# A nanobody against the helical face of PhoP

A phenylalanine stands out from a helix of PhoP, with small alanines beside it and a leucine and arginines further along. This protein, the alkaline phosphatase synthesis transcriptional regulator from Pirellulaceae, is our target. Every structure and every claim about binding here comes from computation, with nothing measured.

Target: MPSSRRILIVEDDEAIRFATVLRLRQQGYQTFTASDGEAGLKAALTLRPDMILMDIRMPKLDGLAALRELKGNPETLHIPVVIVSASPGDQSNALDSGAEYFVRKPYSHELLTQVLASAFAAPTLGR

Starting nanobody: QVQLVESGGGLVQAGGSLRLSCAASGRTFKDLDIGWFRQAPGKERDIVAAIQGKKGITYYADSVKGRFTISRDNAKNTVYLQMNSLKPEDTAVYYCNAVNVESYDSDYKFSWGQGTQVTVSS

Modelled complex:
């Protein structure tokens, strides 16, 4: 049988990170985690996930900086990235930097489910 | 596979309390990350609270912080959800589910029980 879609979760808060794992596993996704942007970059190269769900506010390398590095690297630029942030002011920067979707915190399980489904269902449209 | 059974629901007035139980069968209970989820009428199931097996770290949805407490009793293979200051918005079917921390791969399948109904009257 084909494998479940593989999502890399990049989130520095351990409680939020593990709750997100539970949310996504209940929907049938395979999940991997990284605790900061630098770890997220390394994991993206090693694991080649089908999607990255990434928070902006993290120590060391923040999510916008990590996003720019992912989209500037030919080996990772095709991986869709969903950016999560409490600040609506981050939306333009995230989308302009190549994020496929922007999700504002706090978000419902329903919204996250819809965004992920849309990101996977929207193939490389216009490509 | 771990089997989980929810209990402890009921009808309570707003401001009241209930304690839900999630009883597990199987021999690796202490390693399981366990979450409580709820499904209100017309809505999808969403996480309410969760507790890690090994480190004991807890998570609470914003809507329940300060009112709900999750805890575990490994001797009884049970996770509890203490729900205080209940509001009509807490009315839902409550389910528990688990992830084996040593089995984060795609072969693990979520299996939902029947849940336990909580109804909070105004």

Numbering is sequential along each chain. Mutations are always in the nanobody, and the residues they touch are the target's. The phenylalanine, F18, faces CDR1 and CDR2, while CDR3 lies over L22, R25 and Q26. Each step is compared with the baseline, the best design so far.

## Both ends of the helix

Step 1 is A50->Y + Y59->N + S103->R + Y104->I. In CDR2, A50 rests on F18 and Y59 covers A15, I16 and A19; in CDR3, S103 and Y104 make backbone hydrogen bonds with R25. The variant scores below the starting design and has no reliable pose. Crowding at F18 or lost aromatic cover could be responsible.

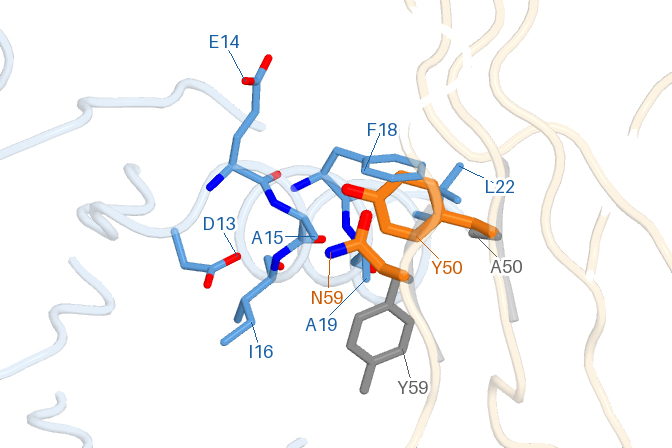
Y59->N and A50->Y near target A15, F18 and A19, laid onto the earlier pose, with old side chains gray, new ones orange and target residues blue. The close-ups each come from a single predicted structure, whose polar contacts are dashed; only those that persist from model to model count as bonds in the text.

Step 2 tries G35->N + Y59->R + S106->N + F110->W. Besides Y59, this replaces a glycine grazing L22, a serine against Q30 and a phenylalanine on R25 and Q26. Predicted binding is weaker, and the placement is uncertain. Arginine may be a poor match for the nonpolar patch under Y59.

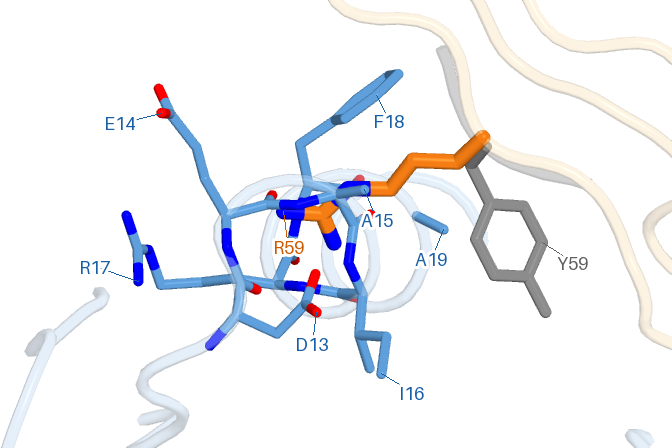
Y59->R over target A15, I16 and A19, superposed on the earlier pose.

Step 3 concentrates on CDR3 with V99->Q + Y104->T + D107->R + F110->N. V99 lies against L22 and R25, Y104 bonds to R25, F110 covers R25 and Q26, and D107 has no steady partner. It scores above the starting design and becomes the baseline.

Q99 keeps the L22 packing and hydrogen-bonds to R25 and the L22 backbone. N110 bonds to the R25 backbone while resting on Q26. T104 only brushes Q30, and R107 stays free. In the framework, E44 meets target E110 and R45 loses its bond to H109. Amides plausibly suit the helix's end, where backbone carbonyls can be available, though no single mutation can take the credit.

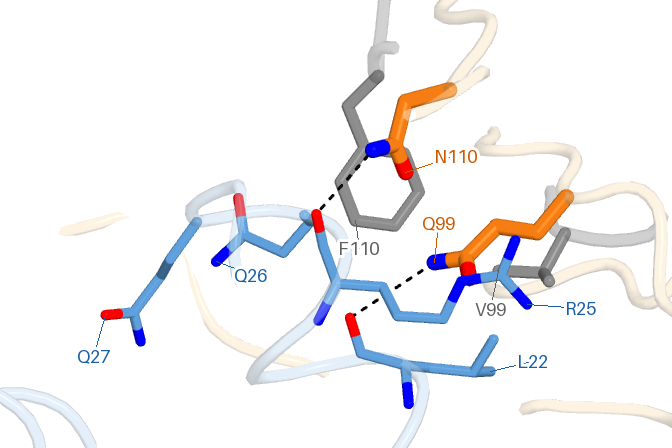
V99->Q and F110->N beside target L22, R25 and Q26.

## Around F18

In step 4, D33->H + Y59->D + S103->H alters the CDR1 contact with F18, the cover on A15 and A19, and a glancing contact with R25. The design scores far below the baseline, without a dependable pose. Placing a carboxylate against alanines is one likely cost.

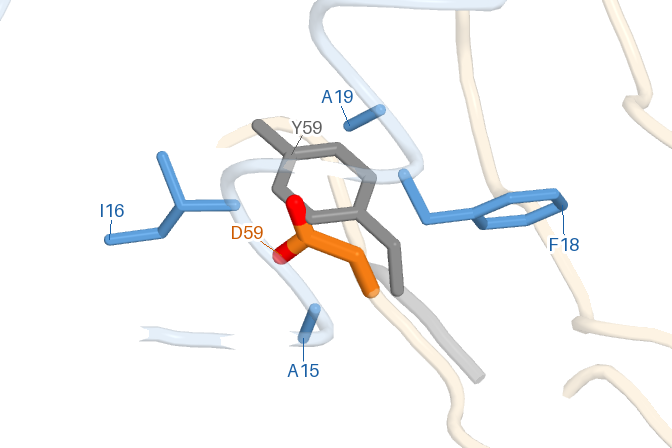
Y59->D near target A15, I16 and A19.

Step 5 is Q52->W + N100->Y + N110->Q. Q52 leans on F18, N100 skims R25, and N110 bonds to the R25 backbone and touches Q26. Much weaker binding is predicted, with no settled pose. Tryptophan may not fit beside F18, and a longer amide at 110 may miss its partner.

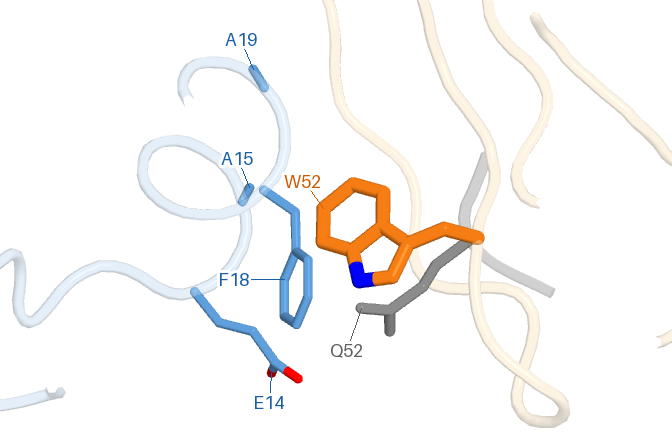
Q52->W beside target F18 and A15.

For step 6, I51->M + I57->R + Y108->F, the firm contact is I57 on E14 and A15; I51 just reaches F18, and Y108 grazes S4 and G28. This scores far lower. Arginine might have paired with E14, but the pose is too uncertain to show that or explain the drop.

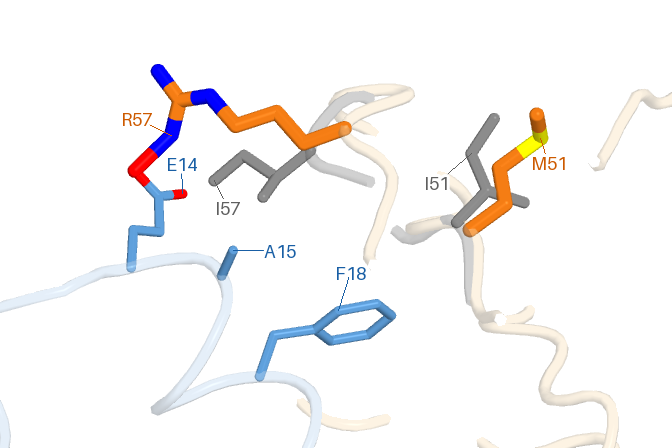
I57->R and I51->M near target E14, A15 and F18.

Step 7 combines A50->I + T58->F + S103->R. A50 sits against F18, while T58 and S103 lightly touch A15 and R25. The variant falls far below the baseline and cannot be placed with confidence. Even nonpolar bulk may be too much at position 50.

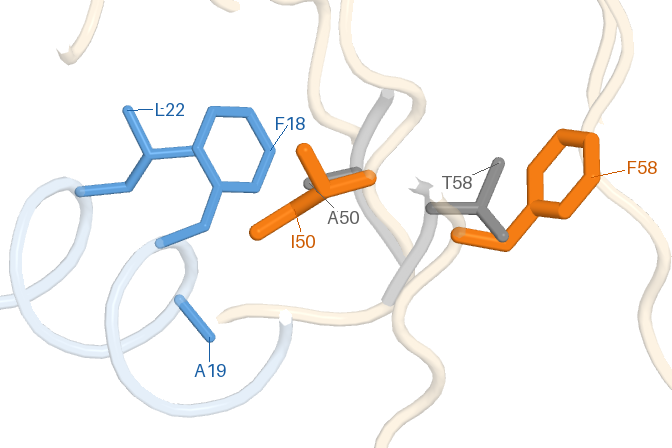
A50->I and T58->F with target F18, A19 and L22.

Step 8, D33->E + A50->H + I51->K + Y108->F, changes the F18 contacts D33 and A50, the more marginal I51, and the tyrosine near S4 and G28. It is predicted to bind much more weakly, again without a trustworthy pose. Enlarging F18's neighbours could crowd the ring, and lysine at a normally inward-facing position could disturb the nanobody itself.

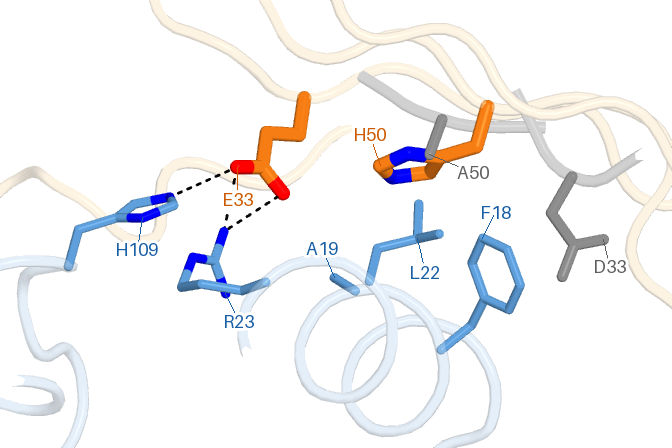
A50->H and D33->E near target F18 and L22.

## The CDR3 rim and CDR2

Step 9 is T58->I + S106->G + Y108->W. T58 grazes A15, S106 now has no steady contact, and Y108 skims S4 and G28. The result scores above the baseline and replaces it.

W108 spreads across R25, G28, Y29 and Q30, while I58 and G106 remain peripheral. Nearby, I57 gains F18, although K55 loses its salt bridge with E14 and Q99 its bond to R25. The broad indole probably fills a surface the tyrosine hardly reached, perhaps helped by a flexible glycine.

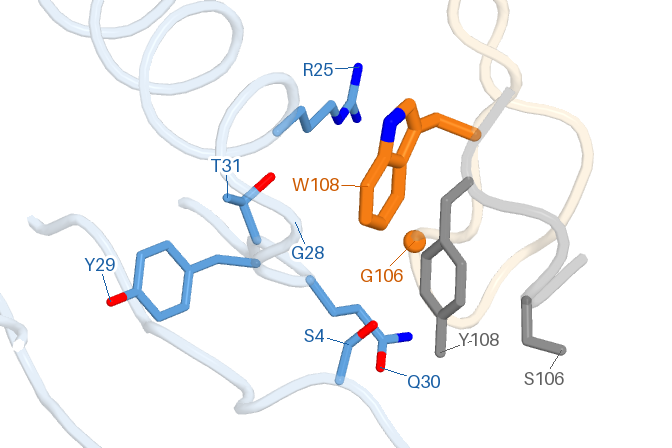
Y108->W and S106->G near target R25, G28, Y29 and Q30, with the old nanobody laid onto the new pose.

Step 10 brings Q52->S + G53->A + N100->W, of which only Q52 has a steady contact, with F18. Predicted binding is tighter, and these mutations are carried forward. S52 still touches F18, while A53 and W100 have no lasting partners. D33 gains a salt bridge with R25, as I57 leaves A15 and W108 leaves G28. A smaller residue at 52 may let the loops settle differently around the helix.

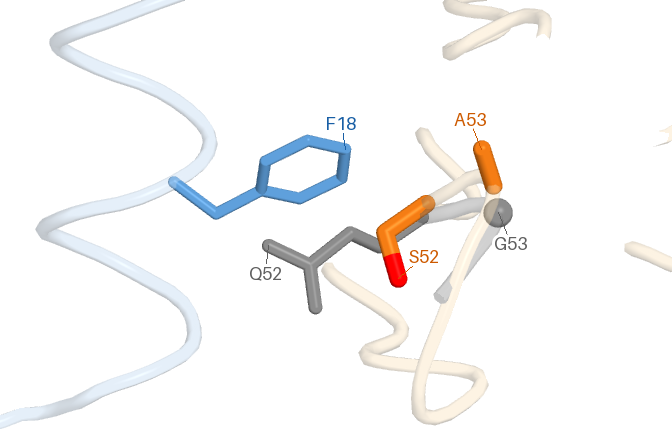
Q52->S and G53->A beside target F18.

Step 11 is G35->D + S52->T + I57->F + N110->H. G35 brushes L22, S52 touches F18, I57 spans E14 and F18, and N110 now simply rests on Q26. It scores far below the baseline and yields no credible pose. A charge beside L22 or extra bulk around F18 could each be at fault.

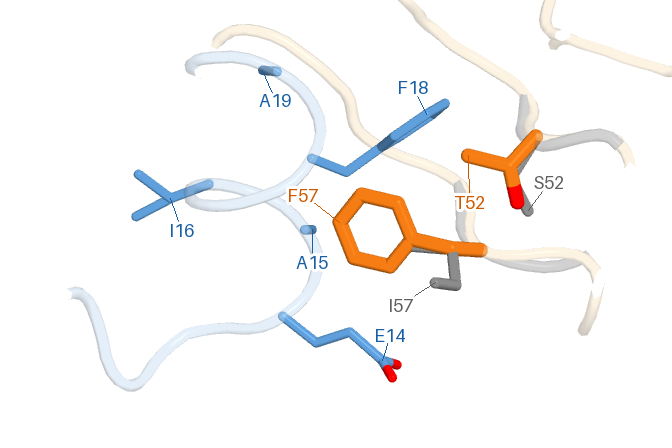
I57->F and S52->T near target E14 and F18, overlaid on the earlier pose.

Step 12, G35->D + S52->Y + I58->F, revisits the L22 and F18 contacts and adds the isoleucine grazing A15. Predicted binding is far weaker, and the pose is unresolved. The aspartate shared with step 11 is a suspect, but it is never tested alone.

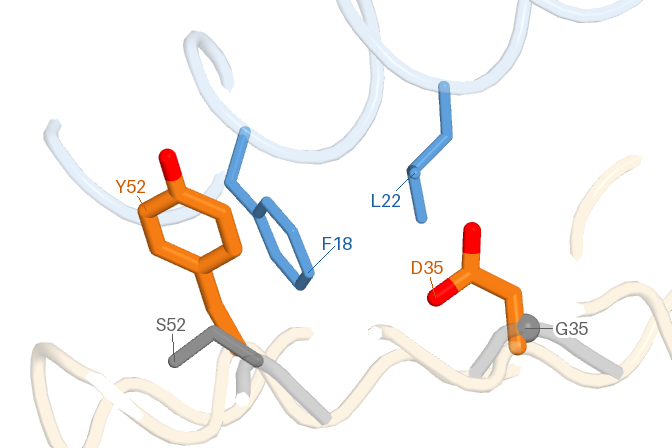
S52->Y and G35->D by target F18 and L22, laid onto the earlier pose.

## The alanine patch and Q26

Step 13 is Y59->A + N97->D + R107->L. Y59 covers A15, I16 and A19, while N97 and R107 just reach Q26 and S4. The variant scores far lower. A59 retains only A15, D97 hydrogen-bonds to Q26, and L107 brushes Q30. Q99 trades its L22 backbone bond for one to R25, and N110 leaves Q26. The new bonds apparently cannot make up for the lost packing.

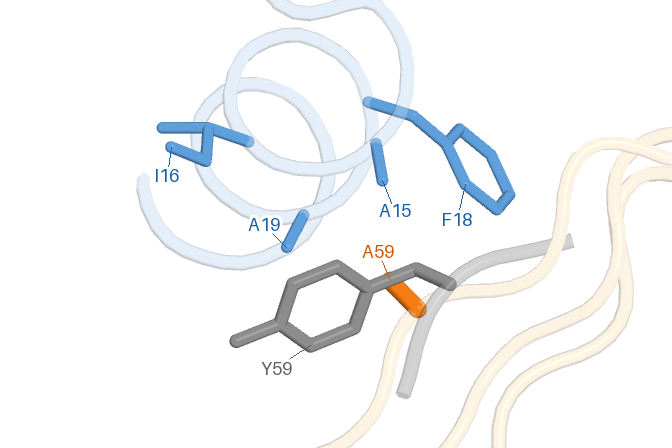
Y59->A above target A15, I16 and A19.

In step 14, K30->S + K54->I + N110->L replaces two lysines without steady contacts and the asparagine on Q26. It scores about level with the baseline, which stays. L110 packs against Q26 too, and positions 30 and 54 remain free. The K55 salt bridge with E14 and the I57 contact with A15 return, and E44 moves from the like charge of target E110, but D33 loses its bridge to R25. These shifts may cancel.

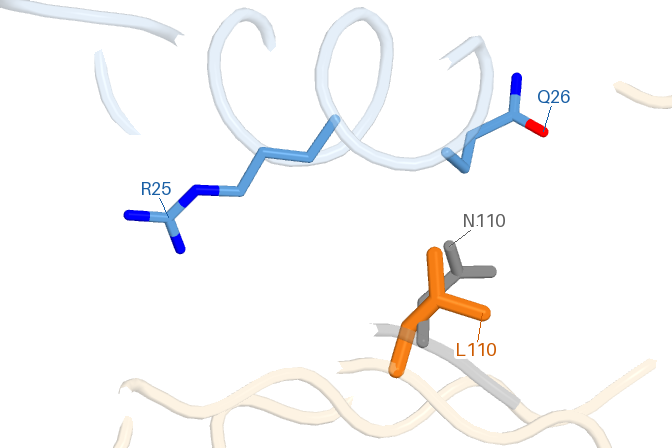
N110->L beside target R25 and Q26.

Step 15, S103->Y + D105->I + N110->L, pairs the same change at Q26 with mutations at two CDR3 positions lacking steady contacts. Predicted binding is essentially unchanged, so the baseline stands. L110 again rests on Q26, Y103 and I105 find no partner, and both the D33 bridge to R25 and the I47 contact with R23 disappear. Position 110 seems able to do its packing without an amide.

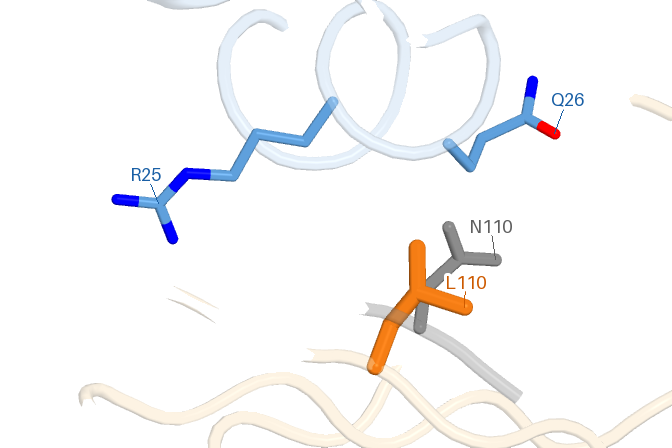
N110->L with target Q26 and R25.

## The whole interface

The best design comes from step 10 and carries the mutations of steps 3, 9 and 10. It scores far above the starting nanobody, with a confidently predicted interface.

Final nanobody: QVQLVESGGGLVQAGGSLRLSCAASGRTFKDLDIGWFRQAPGKERDIVAAISAKKGIIYYADSVKGRFTISRDNAKNTVYLQMNSLKPEDTAVYYCNAQWVESTDGRWKNSWGQGTQVTVSS

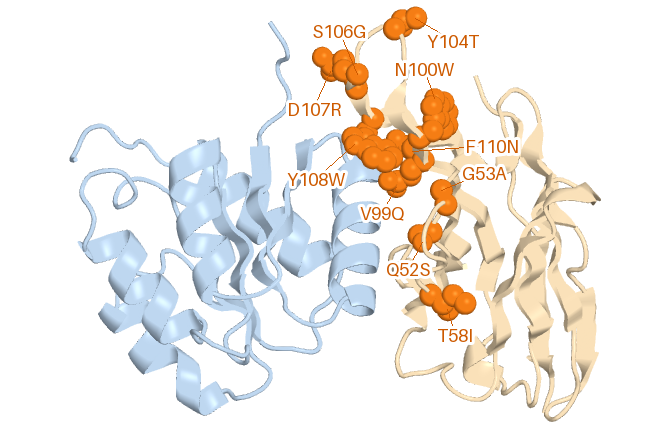
The final complex, with the target pale blue, the nanobody pale orange and side chains that differ from the start as orange spheres.

The predictions favor compact nanobody side chains around target F18, namely D33, A50 and S52, with I57 alongside. They favor a tyrosine at 59 over A15, I16 and A19, and nonpolar I47 against A19 and L22. At the helix's end, they favor a glutamine at 99 that bonds to the L22 backbone and a tryptophan at 108 against R25. Acidic D33 and D46 pair with R25 and R23. Framework F37 and W112 pack against Q26, as does position 110, where asparagine and leucine both appear acceptable.

The changes to avoid are enlarging position 50, putting aromatics at 52, adding charge at 35 and giving up Y59. These are inferences from mutations made in groups, but every variant containing one of them scores below its baseline.